# Side-chain changes in a minibinder for a Bacteroidota RING-type domain-containing protein

The target was a RING-type domain-containing protein from Bacteroidota.

Target sequence: MAEVRIACPKCDWEPDGKPYWSCTCGHVWNTFDTGGRCPACKKQWEWTQCVVHAGGCLAMSPHLDWYRGLDEWLEEEISKIEVIVETS

Starting binder sequence: SRKALAKKILDILKNGGFGDKDAPKNVPAKENAESKKTKAESLKQGIENFKEILRRYAIKIIRALKS

Predicted starting complex, target first:
């Protein structure tokens, strides 16, 4: 069974659930609660900076790269998705 | 193959399918005095939320590739 976990793609730091990220609209949140989307203004942030003061690093990486094992999960999920596309 | 299709979907999304290459600012985290969620519960919920987002994008991409 494919497992997905969240970790910095550069230093492997794992987020702890705290709201380390601030949108340009001023909203502060845990970006991993929403897949990178600000819940206040709905801006989708494509990149996520790691958090050096919480034990991570300074790297800025694609938000997608933080989801480790996602390619294996999606591979398994595609058969379900193809059924949805064919029946709708 | 499903492996090749999964890789293609992720490459499309990583290479600008989500928007511009920018990141929100880091800020010091404020402690929530009455948080009920553990670290593990927050991370698990976040992963499931992202899987749902990715599934929705994957449906759109697969539909476009089949048209």
């Amino acid at each position: 069974m494919a497992e997905v976990r969240i970790a910095c793609p550069k230093c492997d730091w794992e987020p702890d659930g705290k709201p380390y990220w601030s949108c340009t609209c001023g909203h502060v949140w845990n970006t991993f609660d929403t897949g990178g989307r600000c819940p206040a203004c709905k801006k989708q942030w494509e990149w996520t900076q790691c958090v050096v003061h919480a034990g991570g690093c300074l790297a800025m990486s694609p938000h997608l790269d933080w989801y480790r094992g996602l390619d294996e999960w999606l591979e398994e999920e595609i058969s379900k998705i193809e059924v949805i596309v064919e029946t709708s | 193959s499903r492996k090749a299709l999964a890789k293609k979907i992720l490459d499309i999304l990583k290479n600008g399918g989500f928007g511009d290459k920018d990141a929100p600012k880091n800020v010091p985290a404020k402690e929530n005095a009455e948080s009920k969620k553990t670290k593990a519960e927050s991370l698990k919920q976040g992963i499931e939320n992202f899987k749902e987002i990715l599934r929705r994008y994957a449906i759109k991409i697969i539909r476009a590739l089949k048209s």

All structures and binding effects described here were predicted by computation, and none was measured.

## The binder's loop and second helix

The first variant changed K to R at position 25 and K to R at position 66 of the binder, and predicted binding was improved. In the loop, R25 kept the backbone hydrogen bond to target S22. In the second helix, R66 kept the salt bridge to target E86 and added one to E82, while binder D20 gained bonds to target K43 and Q44. Arginine's broad charged group may suit the neighbouring glutamates, although neither change was tested alone. This variant became the parent sequence.

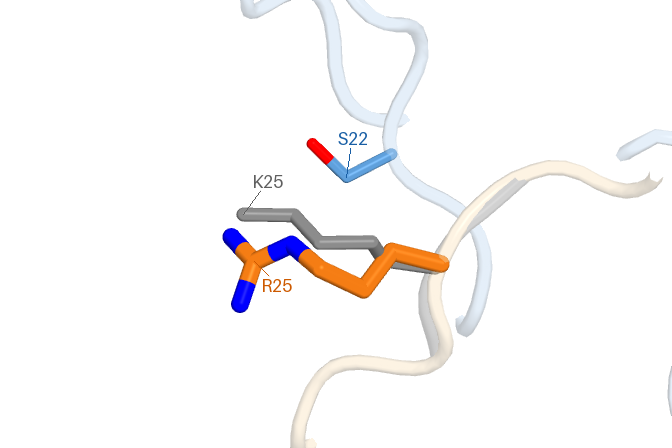
K to R at position 25 beside target S22, with the old side chain gray, the new one orange and target residues blue. In every panel, a dashed line is a polar contact in that particular model; a bond that most other predictions lack is treated as absent in the text.

Changing I to Y at position 47 and R to N at position 66 gave a predicted loss. The tyrosine gave up target R5 but reached Y67, R68 and L70, forming hydrogen bonds to the target backbone. The short, neutral N66 lost the salt bridges and only grazed target V85. Lost charge pairing may have outweighed the tyrosine's new contacts, or the ring itself may have fitted poorly. Neither change was kept.

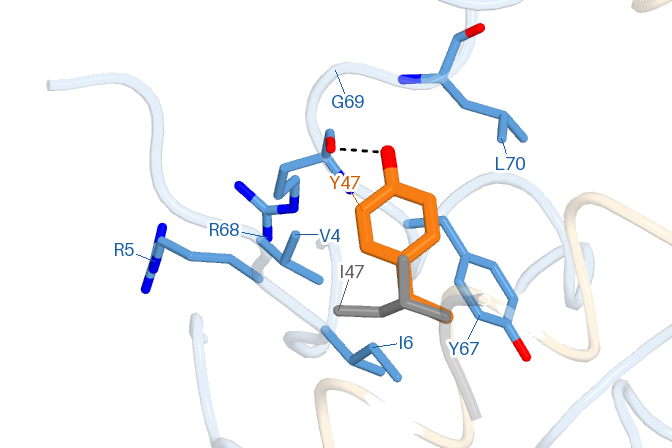
I to Y at position 47, with target V4 to I6 and Y67 to L70.

## The first helix

A variant with I to Y at position 9 ranked far worse and was discarded. I9 had rested against target L74, and the tyrosine touched both L74 and I78. Away from the change, binder D20 lost its bonds to target K43 and Q44. A bulky ring with a polar tip probably suited this aliphatic surface less well than isoleucine, despite its longer reach.

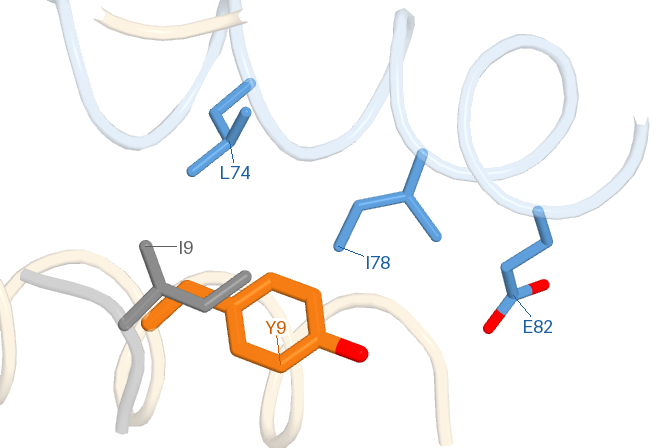
I to Y at position 9, with target L74, I78 and E82.

## The start of the second helix and the adjoining loop

Together, L to E at position 43 and N to D at position 49 were expected to hurt binding. E43 made a hydrogen bond to the backbone of target I6 but lost the leucine's contact with P15. D49 touched target T34 and gave up the hydrogen bond to the backbone of D33. Aspartate lacks asparagine's amide donor, and both new charges lay near acidic target residues, so either change could have been costly. The parent sequence was retained.

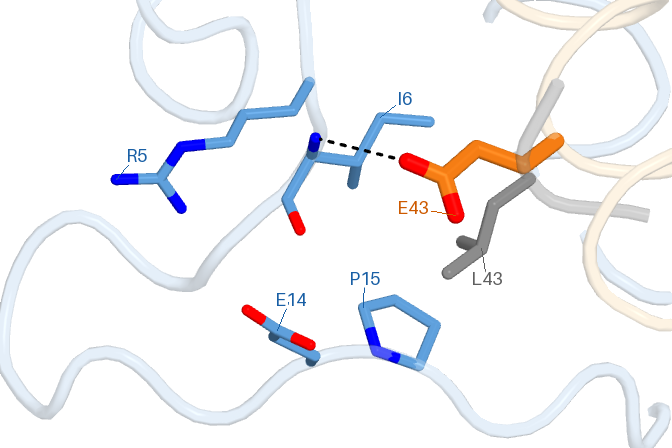
L to E at position 43, with target R5, I6, E14 and P15.

With K to G at position 30, predicted binding was essentially unchanged. Neither residue at this loop position made a lasting contact with the target, which probably explains why the side chain was dispensable. The parent sequence kept K30.

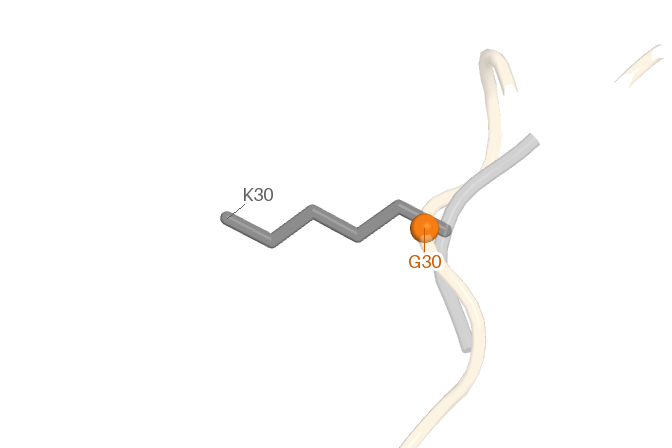
K to G at position 30, with no target residue near enough to be drawn.

## Edges of the interface

The next variant combined R to K at position 2, N to P at position 26 and S to I at position 42, for a predicted gain. K2, in the first helix, stayed against target I78 and formed a hydrogen bond to S79. P26 settled against target Q49, which the asparagine had only brushed, and the backbone of binder V27 gained a hydrogen bond to target H53. I42, in the second helix, remained as peripheral as the serine. Proline may have steadied the loop, but its share of the gain was not isolated. All three changes entered the parent sequence.

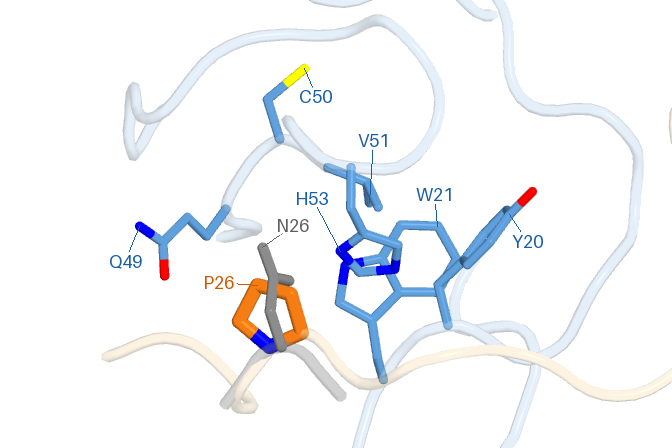
N to P at position 26, with target Y20, W21, Q49, C50, V51 and H53.

A to V at position 29, A to I at position 58 and R to H at position 63 produced a large predicted loss. In the loop, V29 met the same target residues as alanine, K18 to Y20. In the second helix, I58 added target I78 to its contact with I81, whereas H63 lost the arginine's contact with V85 and hydrogen bond to S88. Binder A6 and I9 also left target L74, suggesting that the bulk at position 58 may have displaced the first helix. The causes could not be separated, and the variant was dropped.

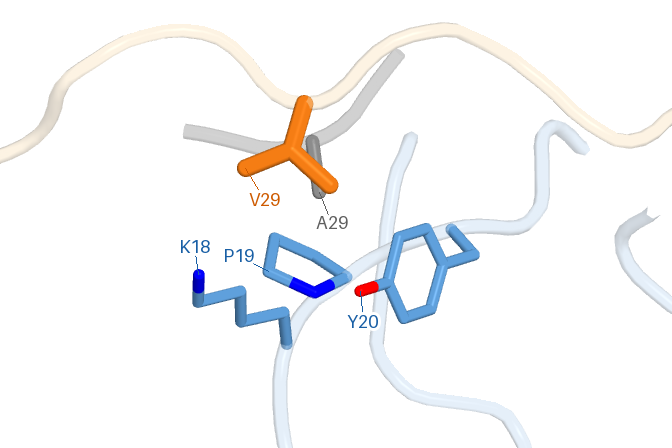
A to V at position 29, with target K18, P19 and Y20.

## The loop along the target's strands, and the second helix

Predicted binding was sharply reduced by D to H at position 20, V to E at position 27 and L to Y at position 54. H20 kept the backbone hydrogen bonds but lost the salt bridge to target K43. E27 also kept its backbone bonds, while losing the valine's nonpolar contacts with target Y20, W21 and V28. Y54 occupied the leucine's site among target L70, W73 and L74. A lost ion pair, a charge on a hydrophobic patch and a crowded ring were all plausible causes. None of the changes was kept.

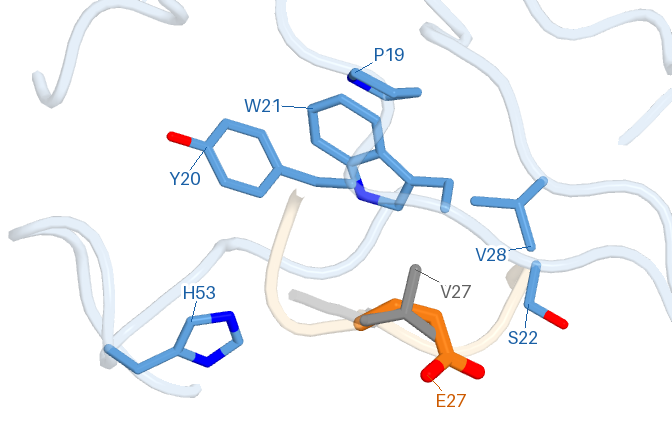
V to E at position 27, with target P19 to S22, V28 and H53.

The variant carrying R to Y at position 25 and I to A at position 62 ranked worse. Y25 preserved the backbone hydrogen bond to target S22. Near the end of the second helix, A62 scarcely reached target I81 and V85, which the isoleucine had covered. This loss of hydrophobic contact was the more visible explanation, although the tyrosine could have contributed. The parent sequence stayed as it was.

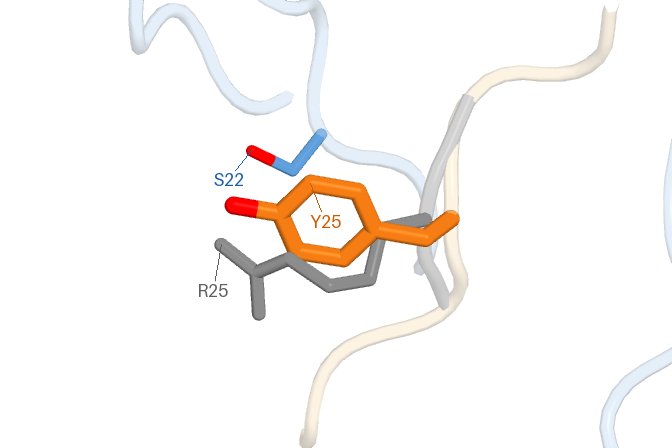
R to Y at position 25, with target S22.

D to S at position 22 left predicted binding about the same. The aspartate had lain against target W45 and shared a backbone hydrogen bond with W47, whereas serine only skimmed both. The contacts did not explain why this was tolerated. D22 was retained.

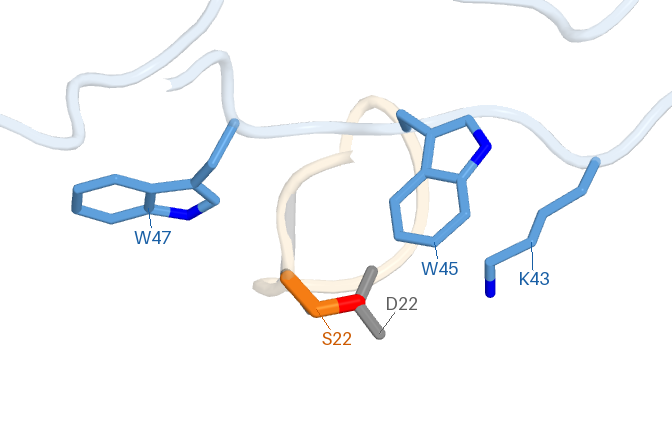
D to S at position 22, with target K43, W45 and W47.

## The first helix and the central loop

A large predicted loss followed I to G at position 9 and R to K at position 25. K25 held the same backbone bond to target S22, but G9 lost the contact with target L74. Binder K3, L5 and A6 also lost or exchanged partners along the target's helix. Glycine removes a hydrophobic side chain and favors helices poorly, making it the likelier cause, though it was not tested alone. The variant was set aside.

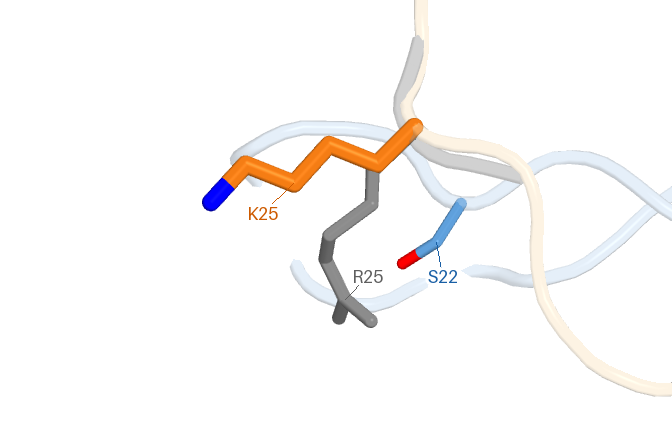
R to K at position 25, with target S22.

I to Y at position 9, now made in the newer parent sequence, again ranked far worse. The ring once more spanned target L74 and I78, but this time binder D20 kept its bonds, so their earlier loss was probably not the main cause. Taken with the glycine variant, this suggested a need for a medium-sized aliphatic side chain. I9 stayed.

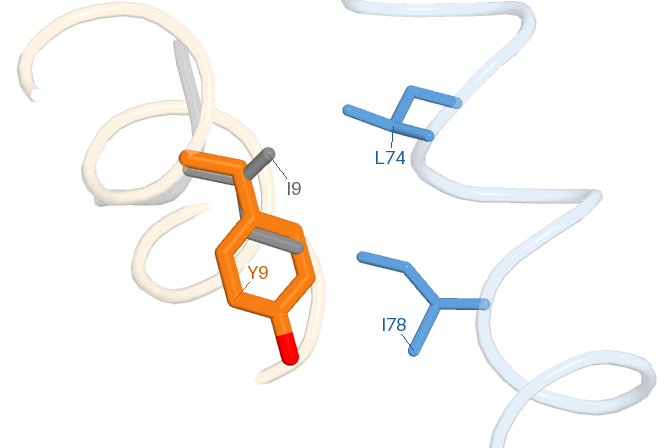
I to Y at position 9, with target L74 and I78.

## The middle of the second helix

Changing I to A at position 47 and K to L at position 51 reduced predicted binding. A47 still touched target V4 and I6 but no longer R5, while L51 met V4 and W73 as the lysine had. Alanine may have covered too little surface, or the lysine's charge may have been useful on this acidic target. Both changes were discarded.

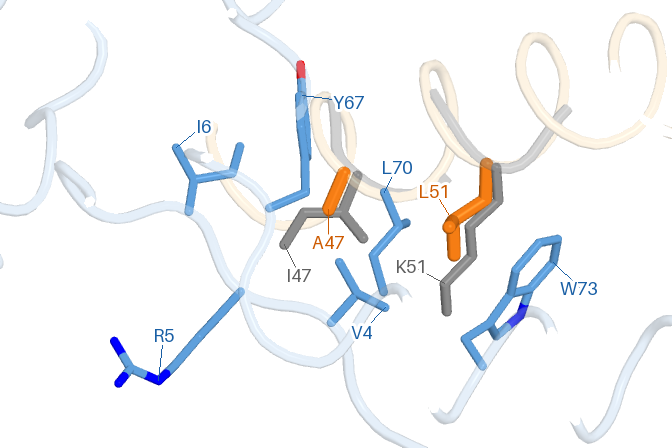
I to A at position 47 and K to L at position 51, with target V4 to I6, Y67, L70 and W73.

On its own, F to L at position 50 was expected to help binding. Leucine kept the contacts with target L64, Y67 and L70 and gave up those with G35 and H63. Meanwhile, binder F18 in the loop gained contacts with target E46 and L64. The smaller side chain may have fitted the hydrophobic site more comfortably and let the loop settle closer. L50 joined the parent sequence.

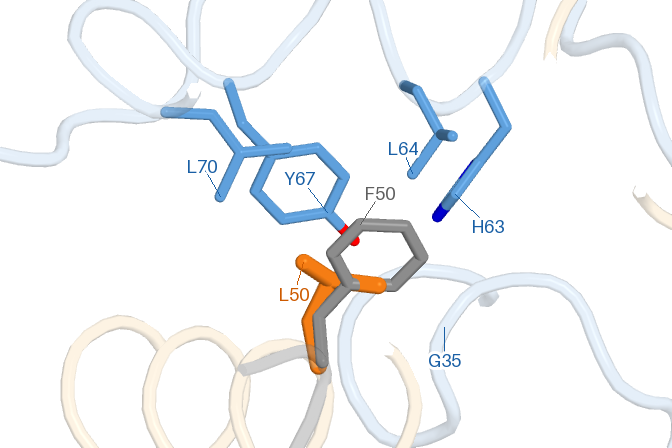
F to L at position 50, with target G35, H63, L64, Y67 and L70.

R to E at position 25 with L to F at position 50 brought a predicted loss. E25 kept the backbone bond to target S22. The phenylalanine regained target G35 and H63, but binder F18 lost its new contacts and binder L13 left target L64. This mirrored the preceding variant and supported a preference for leucine, although the charge reversal may also have mattered. The parent sequence was kept.

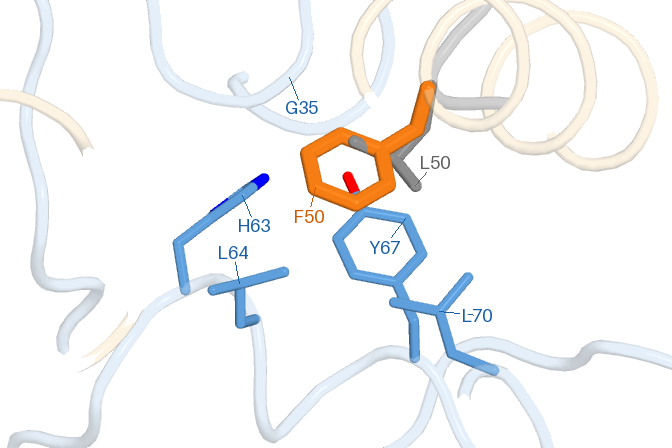
L to F at position 50, with target G35, H63, L64, Y67 and L70.

## The loop beside target K43

D to E at position 20 made no appreciable difference to predicted binding. The longer glutamate still touched target K43 and kept the backbone hydrogen bonds to Q44 and E46, but did not form the salt bridge. That ion pair therefore seemed to contribute little, and D20 was retained.

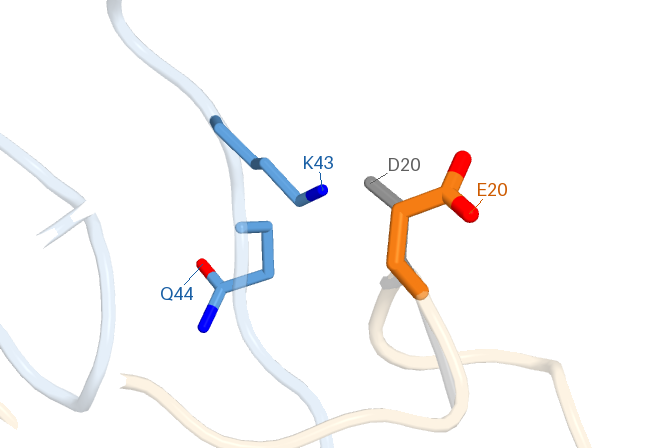
D to E at position 20, with target K43 and Q44.

## What the target wants from a binder

The best design was the variant that introduced L50. It carried K2, R25, P26, I42, L50 and R66, had a confidently predicted interface, and ranked far better than the start.

Final binder sequence: SKKALAKKILDILKNGGFGDKDAPRPVPAKENAESKKTKAEILKQGIENLKEILRRYAIKIIRALRS

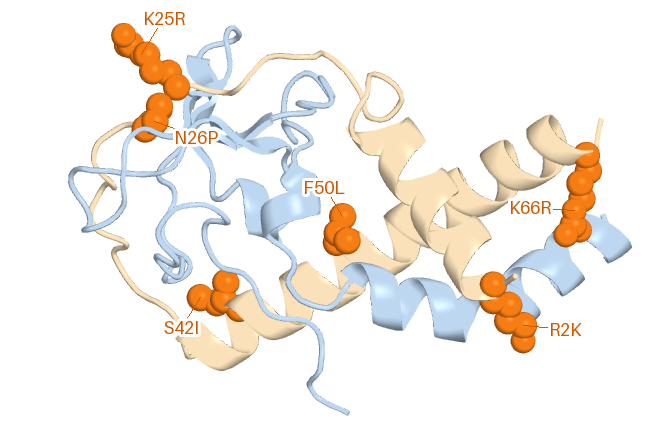
The final complex, with the target pale blue, the binder pale orange and side chains that differ from the start as orange spheres.

The predictions favored medium-sized aliphatic side chains against the target's hydrophobic helical surfaces. The clearest cases were binder I9 against target L74, and binder L50 against target L64, Y67 and L70. Binder I47, L54 and I62 extended this surface, though they were altered only alongside other positions.

The loop was held largely by backbone hydrogen bonds, from binder positions 20, 22, 25 and 27 to target Q44 and E46, W47, S22 and Y20, respectively. Binder F18, P24 and V27 added nonpolar contacts, and P26 belonged to a favorable combination. Positions 20, 22 and 30 each tolerated the single change tested there.

The best model also placed long, basic side chains at the rim, pairing binder K14, R55 and R66 with target D65, E77 and E82, and binder R63 with target S88.

The predictions argued against tyrosine at position 9 and phenylalanine at position 50, even though both touched more of the target. With less certainty, they also disfavored shrinking positions 9, 47 or 62, enlarging positions 54 or 58, placing acids at 27, 43 or 49, and removing the arginines at 63 or 66.